# Fitting an antibody to the helix and strand of an AsnC family regulator

An arginine projects from a helix in the middle of this binding site, offering a charged tip for hydrogen bonds and a long stem for packing. Nearby lie hydrophobic side chains and a strand with exposed backbone. The target is an AsnC family transcriptional regulator from Pseudomonadota, and the binder is an antibody Fv.

Target sequence: MIERTVALLSTQKLGLSMTVFVEVKLSGHGRRYLAEFEEAIIGHPEVLECYTMAGGMDFMLKVVAQDIASYERFLRDHLLQLPHVHEAHSNIAMSTVKRTTELPLD

Starting design: VH: EVQLVQSGAEVKKPGSSVKVSCKASGYTYTLEFDHWVRQAPGQGLEWIGEINADFDSTKYNQKFKDRATLTVDKSTSTAYMELSSLRSEDTAVYYCARSELQLGILDFAVWGQGTLVTVSS VL: DIQMTQSPSSVSASVGDRVTITCKASQSIRTYLAWYQQKPGKSPKLLIYKAGILMSGVPSRFSDSGSGTDFTLTISSLQPEDFATYFCQQSRNSEYTFGGGTKVEIK

Modelled complex:
């Protein structure tokens, strides 16, 4: 079953050479807190992936940016302004060791 | 836990330059900016500029952009602030500081001990 | 530039007093307001950031309130180690600016 077909684009050739994985902790865990953050994050094209997490942090985001200055602006102007954000921990991806959409079908 | 250790006090004549060093020790991430802030005797704090050498990102307070130069020697983990054309009103304690941007803290979480620069004839 | 106006410039207080310091921004900085403590001969120490989040190890007697342009730092019961100068600072943009400071002195 194929859900959808998309083209894979070069982030480097598009000037999106920086990938940051961000762990987000909200100030509360009620359904309303989670839903408000989830609704708000959808509208940010810089955020390629957003997962709910088990453990100490609530979300994991994959964010792309042009450079450190543009990431800082995204953090300042967008991420830290999202509903209920208490902590945001940024981890820069230094290199890509493996990235694939190929599923292990065997 | 990053620690910032600055160079010692300096006495300079008007018209000369000063270069203050700030050595980082402990665990560091490439995401952070080194900031420089000064404080004239009995006065408040004034931001001079910031630098992230790993991404070649530098920004200056407009007041200082023509006289201040920020650099980093990555091999020694040492940041430098050079201020040229010194005047008596540049007499101040100069601090290096660092945000914890990786933790979402935009403000200056870590400070060096300060370097007194005295400009007198 | 966002101008930060801090008042009072000094306050005389006794141990146990409640101390309130105000900081006003020339334009909205939303919640991007930090407070620093500085003791004589020492570098500043970040106490509170993003208008209400205490740094690790900062006593709960320190709190702040406000958003937009008007902010307040409160020390609910002043302790001997709290006699210092306090500065506010905005980080709404990367051209950081500080308030003029408030010296809290022993009366």
């Amino acid at each position: 079953m194929i859900e959808r077909t998309v083209a894979l684009l070069s982030t480097q050739k598009l000037g999106l050479s920086m990938t940051v994985f961000v762990e987000v902790k909200l100030s509360g865990h009620g359904r309303r807190y989670l839903a408000e953050f989830e609704e708000a994050i959808i509208g940010h094209p810089e955020v390629l992936e957003c997962y709910t997490m088990a453990g100490g942090m609530d979300f994991m985001l994959k964010v792309v940016a042009q450079d450190i200055a543009s990431y800082e602006r995204f953090l300042r102007d967008h991420l830290l302004q999202l509903p209920h954000v208490h902590e945001a921990h940024s981890n820069i991806a230094m290199s890509t060791v493996k990235r694939t959409t190929e599923l292990p079908l065997d | 836990e990053v620690q910032l250790v600055q160079s010692g006090a300096e006495v300079k004549k008007p018209g000369s330059s000063v270069k203050v060093s700030c050595k980082a020790s402990g665990y560091t991430y490439t995401l952070e900016f080194d900031h420089w802030v000064r404080q004239a005797p009995g006065q408040g704090l004034e931001w001079i500029g910031e630098i992230n050498a790993d991404f070649d990102s530098t920004k200056y307070n407009q007041k200082f952009k023509d006289r201040a130069t920020l650099t980093v020697d990555k091999s020694t983990s040492t940041a430098y602030m050079e201020l040229s054309s010194l005047r008596s009103e540049d007499t101040a304690v100069y601090y290096c500081a660092r945000s914890e941007l990786q933790l979402g803290i935009l403000d200056f979480a870590v400070w060096g001990q300060g370097t007194l620069v005295t400009v007198s004839s | 530039d966002i101008q930060m106006t801090q008042s009072p410039s000094s306050v005389s207080a006794s141990v146990g007093d409640r101390v309130t310091i105000t900081c006003k921004a020339s334009q909205s900085i939303r919640t991007y307001l930090a407070w620093y403590q500085q003791k004589p001969g020492k570098s500043p120490k970040l106490l509170i950031y993003k208008a209400g989040i205490l740094m690790s190890g900062v006593p709960s007697r320190f709190s702040d309130s406000g958003s937009g342009t008007d902010f307040t730092l409160t020390i609910s019961s002043l302790q001997p180690e709290d006699f210092a100068t306090y500065f506010c600072q905005q980080s709404r943009n990367s051209e950081y600016t500080f308030g003029g400071g408030t010296k809290v002195e022993i009366k």

Every structure and effect described here comes from computer prediction of the interface, not from measurement. Binder residues are marked HC (heavy chain) or LC (light chain), and unmarked residues belong to the target. Numbering is sequential along each chain and follows no antibody scheme.

At the start, HC CDR1 and CDR2 cover I68 and I92, HC CDR3 pairs with the strand at A88 and S90, and the LC loops meet the helix from R76 to Q81. Each design is built on the best design so far and compared with it.

## The light chain along the helix

What does LC S94I/Y96F do in CDR3? Predicted binding is reduced. Originally, LC S94 grazes the central arginine, R76, and LC Y96 hydrogen-bonds to it. Both substitutions remove a hydroxyl near that charge, but the new complex cannot be placed reliably, so its contacts offer no explanation.

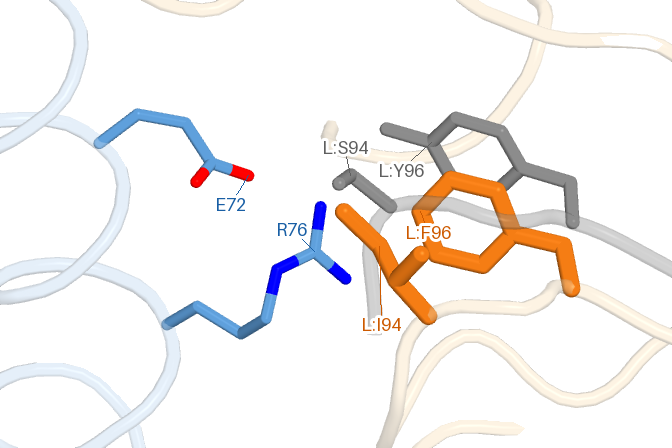
LC S94I/Y96F near E72 and R76, with old side chains in gray, new ones in orange and target residues in blue. Dashes in these pictures mark polar contacts in a single prediction; the discussion ignores those that don't recur across predictions.

How does LC Y32L/N93S, spanning CDR1 and CDR3, compare? It outperforms the start in silico and becomes the best design so far. LC Y32 packs against L80 and Q81 and hydrogen-bonds to Q81 and the R76 backbone, while leucine keeps only the L80 packing. LC 93 stays marginal. Elsewhere, HC N52 gains contact with I68 and HC L101 eases off E72. A compact hydrophobic partner may be enough for L80, though neither substitution is tested alone.

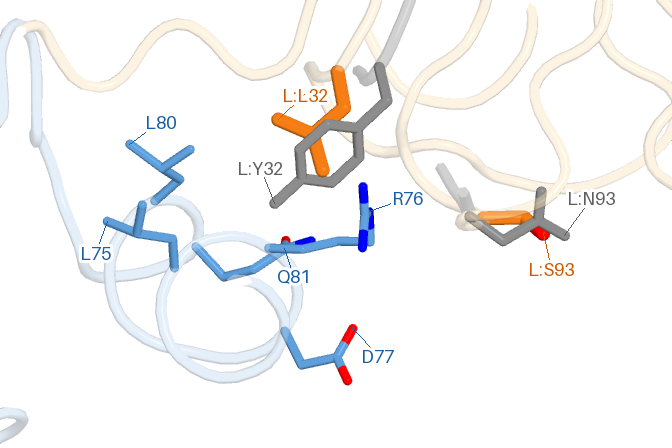
LC Y32L/N93S beside R76, D77, L80 and Q81.

What about HC Y29F in CDR1 with LC S91E/S94Q in CDR3? This design underperforms in silico. LC Q94 reaches further than serine, hydrogen-bonding to E72 and lying against R76, and LC E91 retains the backbone bond to R76. HC F55 gains I92, but HC 29 loses its faint touch there and LC L32 leaves L80. The new polar contact may not repay the lost packing.

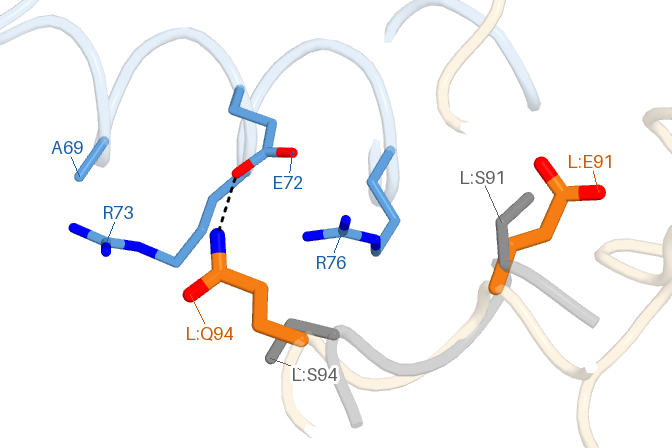
LC S91E/S94Q with A69, E72, R73 and R76.

## The heavy chain on the hydrophobic patch and strand

What follows from HC F33H/F55I, in CDR1 and CDR2? Predicted binding falls. HC F33 packs against I68 and E72, whereas histidine offers just a hydrogen bond to E72. At HC 55, isoleucine keeps I68 but trades M18 for D67 and A69, and HC N52 slips off I68. This greasy patch plausibly prefers the broad faces of phenylalanine rings.

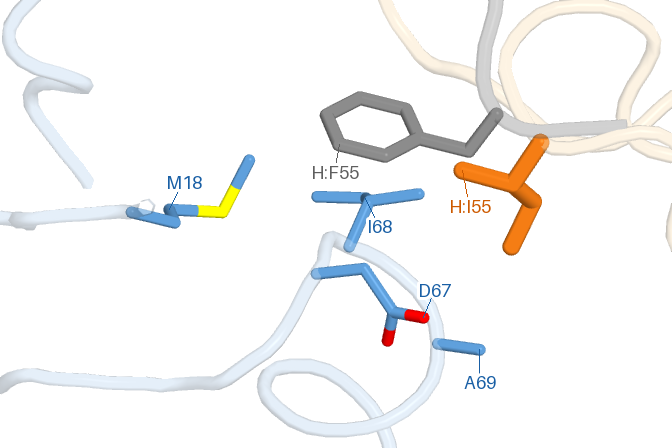
HC F55I among M18, D67, I68 and A69.

How does CDR3 respond to HC L103Q/G104L? Modelled binding is reduced. HC L103 rests on H89, which glutamine only skims. HC G104 makes a backbone-to-backbone hydrogen bond with A88, and leucine replaces it with packing against L75, L79 and A88. Glycine can adopt backbone angles that other residues find costly, which may be what lets the loop pair with the strand.

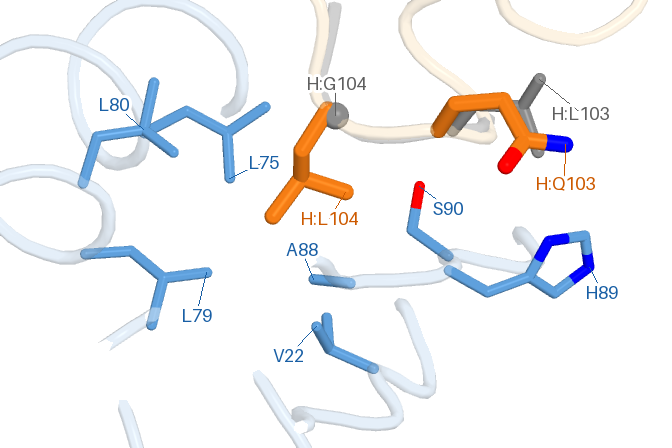
HC L103Q/G104L with L75, L79, A88 and H89.

Does HC L31I/N52D, in CDR1 and CDR2, make a difference? Yes, it underperforms in silico. HC I31 keeps leucine's contact with I92 and adds I68, HC D52 stays on I68, and HC Y29 gains M94. These contacts do not explain the decline, although placing a charged aspartate against hydrophobic I68 could carry a cost.

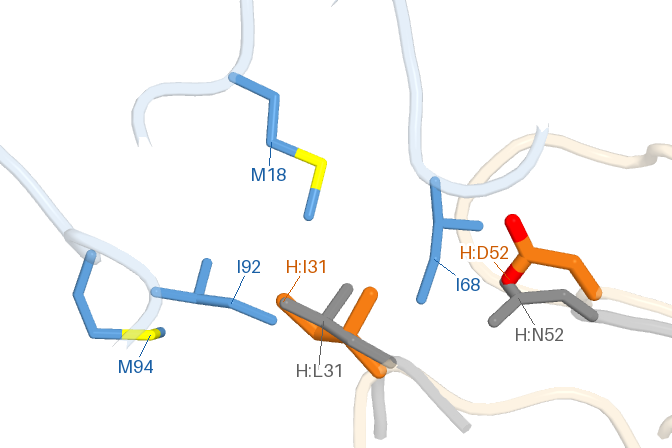
HC L31I/N52D near M18, I68, I92 and M94.

What happens with HC Y29V/L31R/G104Y, across CDR1 and CDR3? Predicted binding is greatly reduced. Tyrosine at HC 104 lies against L75, L79, L80 and A88, but the backbone bond to A88 disappears again. HC R31 moves from I92 to M94, HC V29 has no stable partner, and HC N52 loses I68. Broken strand pairing and a charge on the hydrophobic patch are both plausible causes.

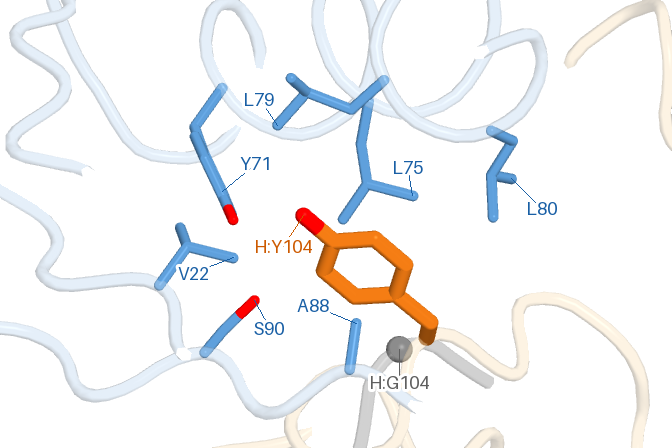
HC G104Y with L75, L79, L80 and A88.

## The rim and the helix face

Where does HC Y29L in CDR1, paired with LC K50F in CDR2, land? Predicted binding is essentially unchanged, and the pair is not carried forward. LC K50 packs against L80 and hydrogen-bonds to the backbones of L80 and V85. Phenylalanine cannot make those bonds but covers L80, V85 and H86, perhaps an even trade. HC 29 gives up its slight contact with I92 at no evident cost.

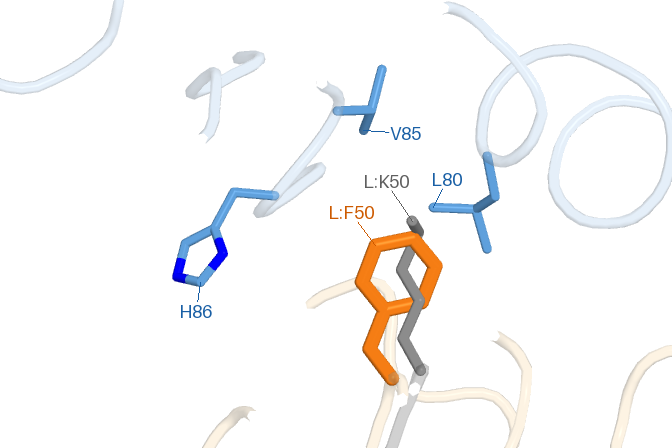
LC K50F beside L80, V85 and H86.

What comes of HC F55I/L101I, in CDR2 and CDR3, with LC L32E in CDR1? The combination underperforms in silico. HC I55 again abandons M18, and HC I101 settles on Y71 in place of leucine's light contacts with I68, E72, L75 and S90. LC E32 loses L80, a poor partner for a carboxylate, and only brushes Q81. HC F33 and HC N52 also lose packing. Together, these losses may outweigh the relief of HC E50 parting from the like-charged E72.

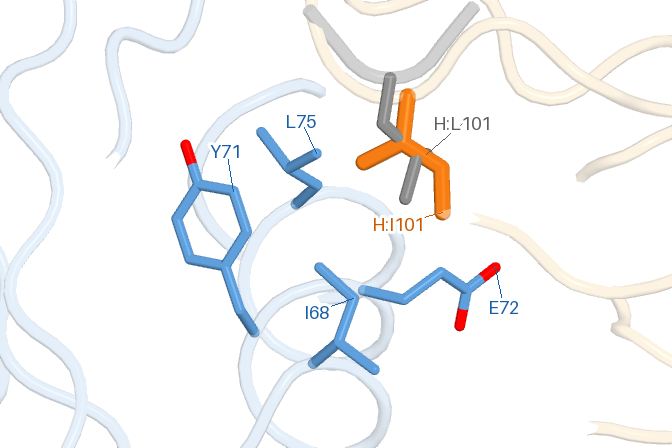
HC L101I facing I68, Y71, E72 and L75.

And HC Y29T in CDR1 with LC S94N in CDR3? The design performs about the same in silico, so neither substitution is kept. LC N94 skims R76 just as serine does, HC T29 drifts clear of I92, and LC Y96 picks up a hydrogen bond to E72. Both substituted positions appear peripheral with these side chains.

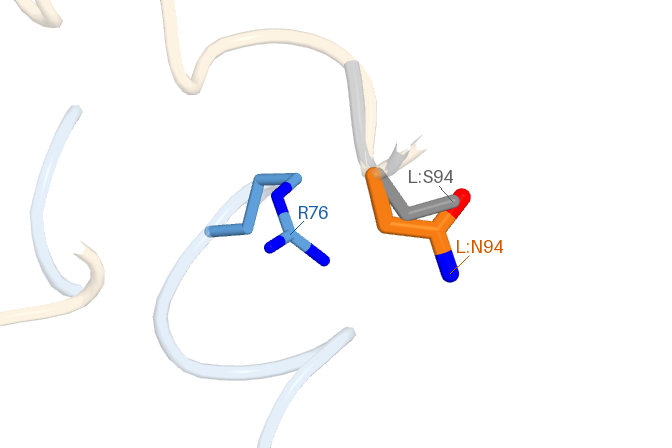
LC S94N next to R76.

## In and around the CDR3 loops

What is the effect of HC T30P/E100D with LC I29V, in HC CDR3 and both CDR1 loops? Predicted binding is improved, making this the best design so far. HC 30 merely shifts a glancing contact from M94 to I92, and the other two positions have no lasting target contact before or after.

Their neighbours change more. HC L31 gains packing with S90, HC F55 with I92 and HC L101 with E72, while HC N52 releases I68 and HC L103 releases H89. A rigid proline and two shorter side chains may reseat the loops, but their separate contributions are unknown.

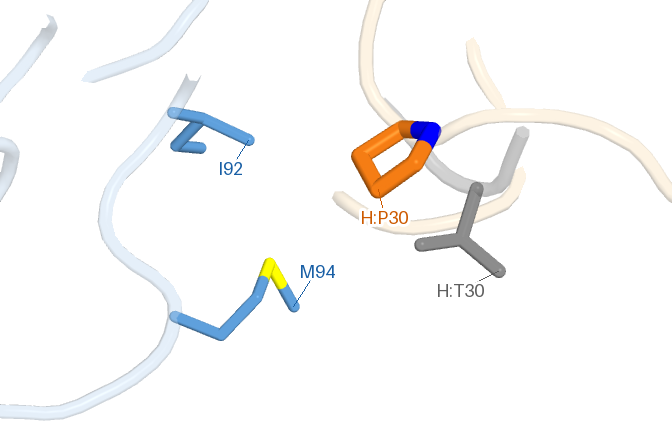
HC T30P near I92 and M94.

How do the CDR3 loops take HC L101F with LC S93G? The design underperforms by a wide margin in silico. HC L101 packs against E72 and L75 and makes a backbone hydrogen bond to S90. Phenylalanine extends the packing to I68 and Y71 but loses that bond. LC 93 remains marginal, yet its neighbour LC R92 loses a salt bridge to D77, and LC L32 leaves Q81. Although HC L103 regains H89, the ring may displace one loop while glycine loosens the other.

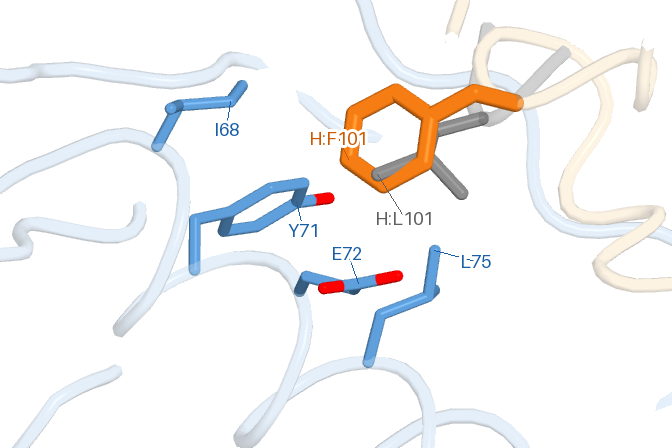
HC L101F against I68, Y71, E72 and L75.

What if HC S57T in CDR2 accompanies LC S91I/S93L in CDR3? Predicted binding drops sharply. The contacts say little about why: LC 91 keeps its backbone bond to R76, LC 93 and HC 57 remain at the fringe, and LC L32 loses its packing with Q81. Bulky hydrophobic replacements for the LC serines could crowd the loop around the arginine.

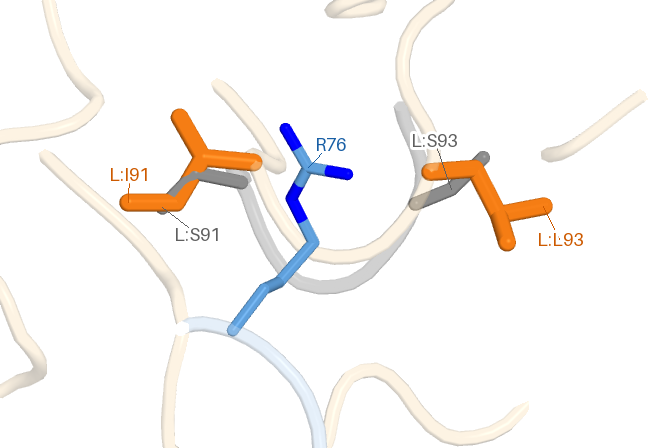
LC S91I/S93L around R76.

How does HC L103Q/G104L fare on the present background? Once more, it underperforms in silico. HC 103 only grazes A88 and H89 with either side chain. HC L104 packs widely, from L75, L79 and L80 across to the strand, yet forfeits the backbone bond to A88. LC S93 gains a backbone bond to R76, while LC Y96 loses its bond there and LC L32 leaves Q81. Added packing seems a poor replacement for strand pairing.

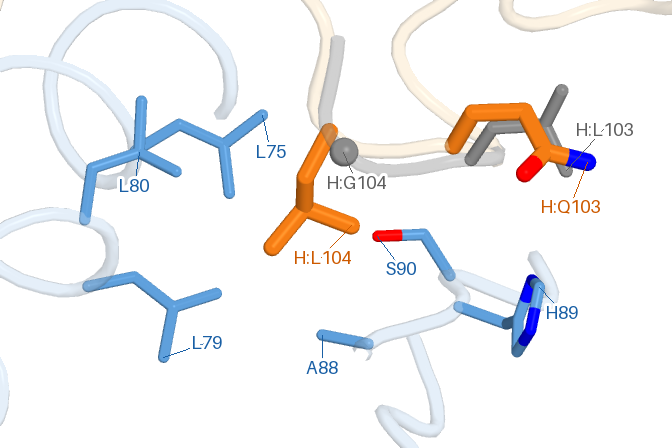
HC L103Q/G104L with L75, L80, A88, H89 and S90.

## The two ends of the helix and the face between

What does HC S57Y in CDR2 do alongside LC R30G in CDR1? The pair outperforms the best design so far in silico and is carried forward. Serine at HC 57 hardly reaches I68 and A69, whereas tyrosine packs against both. At the other end of the helix, LC G30 gives up arginine's hydrogen bond and packing with Q81, and LC L32 also leaves Q81. Covering hydrophobic surface may be worth more than holding that glutamine, though the glycine could contribute too.

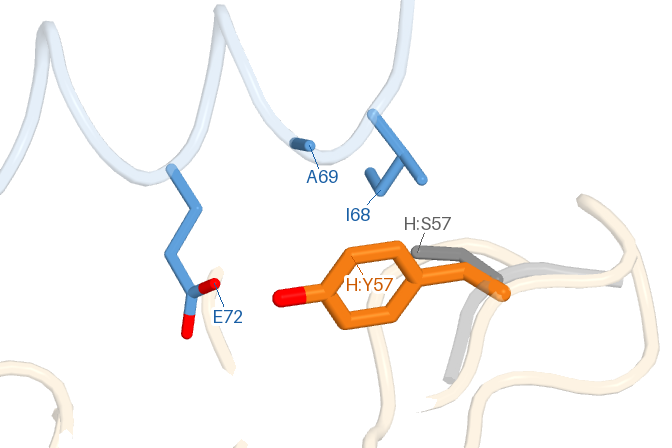
HC S57Y beside I68, A69 and E72.

How does HC L31N/L101F, in CDR1 and CDR3, turn out? Predicted binding is reduced. Polar HC N31 keeps I92 but loses leucine's packing with S90. HC F101 again spreads over I68, Y71, E72 and L75 without the backbone bond to S90, and HC L103 returns to H89. Both substitutions take contact away from S90, suggesting a poorer fit along the strand.

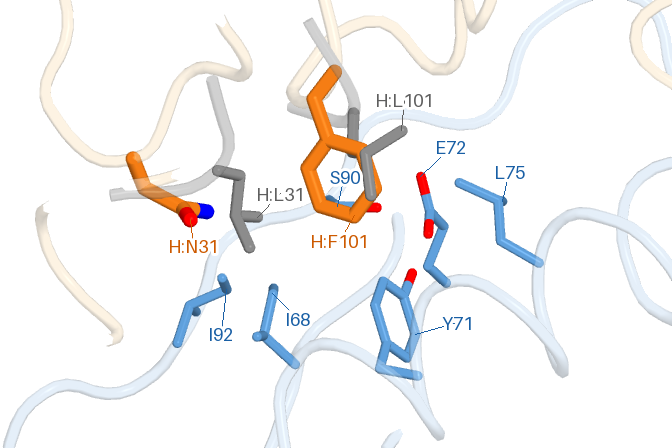
HC L31N/L101F with I68, Y71, L75, S90 and I92.

What results from HC E50K with LC K50W, one in each CDR2? Modelled binding is about level, and the pair is set aside. HC E50 sits near the like-charged E72. Lysine turns that into a salt bridge but approaches the positive R76, so one repulsion may simply replace another. LC W50 exchanges the backbone bonds to L80 and V85 for packing across L80, H86 and E87, and HC N52 regains I68. Opposing effects of the two substitutions cannot be excluded.

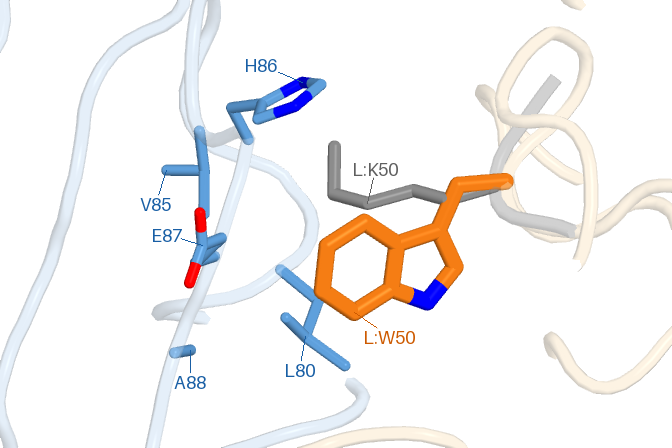
LC K50W near L80, V85, H86 and E87.

Does LC T31M/Y96W, in CDR1 and CDR3, shift the balance? Predicted binding is practically unchanged, and the best design so far stands. LC M31 loses threonine's faint contact with L80. LC W96 drops tyrosine's hydrogen bond to R76 and only skirts E72 and R76, which suggests that this bond is dispensable here.

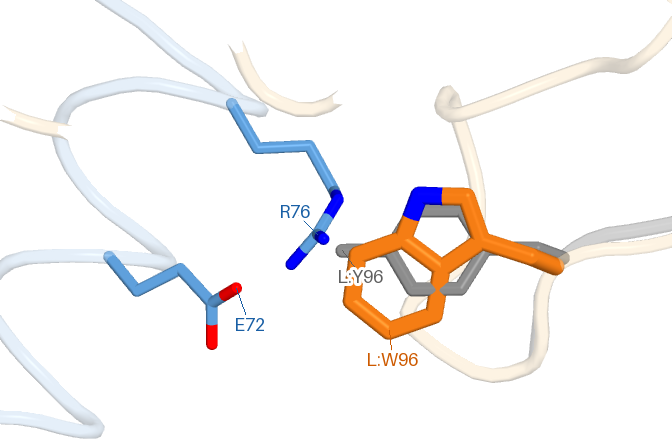
LC Y96W beside E72 and R76.

## The whole interface

The best design overall carries HC T30P/S57Y/E100D and LC I29V/R30G/Y32L/N93S. It far outperforms the start in silico, and its interface is predicted with moderate confidence.

Final design: VH: EVQLVQSGAEVKKPGSSVKVSCKASGYTYPLEFDHWVRQAPGQGLEWIGEINADFDYTKYNQKFKDRATLTVDKSTSTAYMELSSLRSEDTAVYYCARSDLQLGILDFAVWGQGTLVTVSS VL: DIQMTQSPSSVSASVGDRVTITCKASQSVGTLLAWYQQKPGKSPKLLIYKAGILMSGVPSRFSDSGSGTDFTLTISSLQPEDFATYFCQQSRSSEYTFGGGTKVEIK

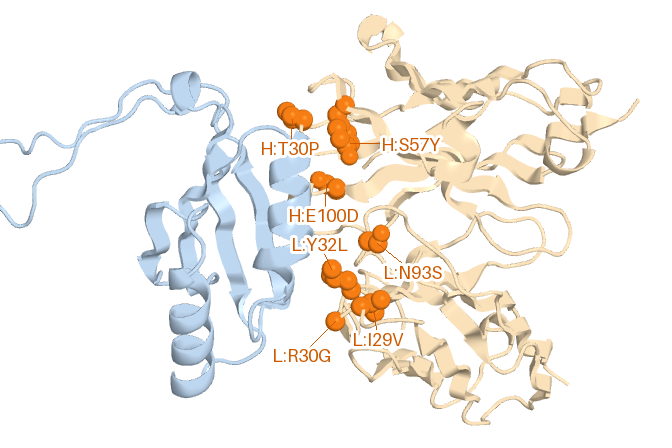
The final complex, with the target in pale blue, the binder in pale orange and side chains that differ from the start as orange spheres.

Because the substitutions come in groups, the preferences at single positions are inferences. Along the strand, the predictions favor backbone hydrogen bonds from HC L101 and HC Q102 to S90 and from HC G104 to A88. That points to glycine at HC 104 and leucine at HC 101. Bulkier residues there touch more of the target but lose the pairing.

Over M18, I68, A69, I92 and M94, the predictions favor a hydrophobic cover: aromatic rings at HC 33, HC 55 and HC 57, leucine at HC 31 and proline at HC 30. Further along the helix, HC L106 and LC L32 pack against R76 and L80, LC S91 makes a backbone bond to R76, and LC R92 pairs with D77. HC 29 and LC 50 appear more tolerant, and hydrogen bonds to Q81 seem optional.

The predictions argue against enlarging LC 91, putting polar or charged residues at HC 31, placing an acid at LC 32 and, most consistently, trading backbone bonds to the strand for extra side-chain bulk.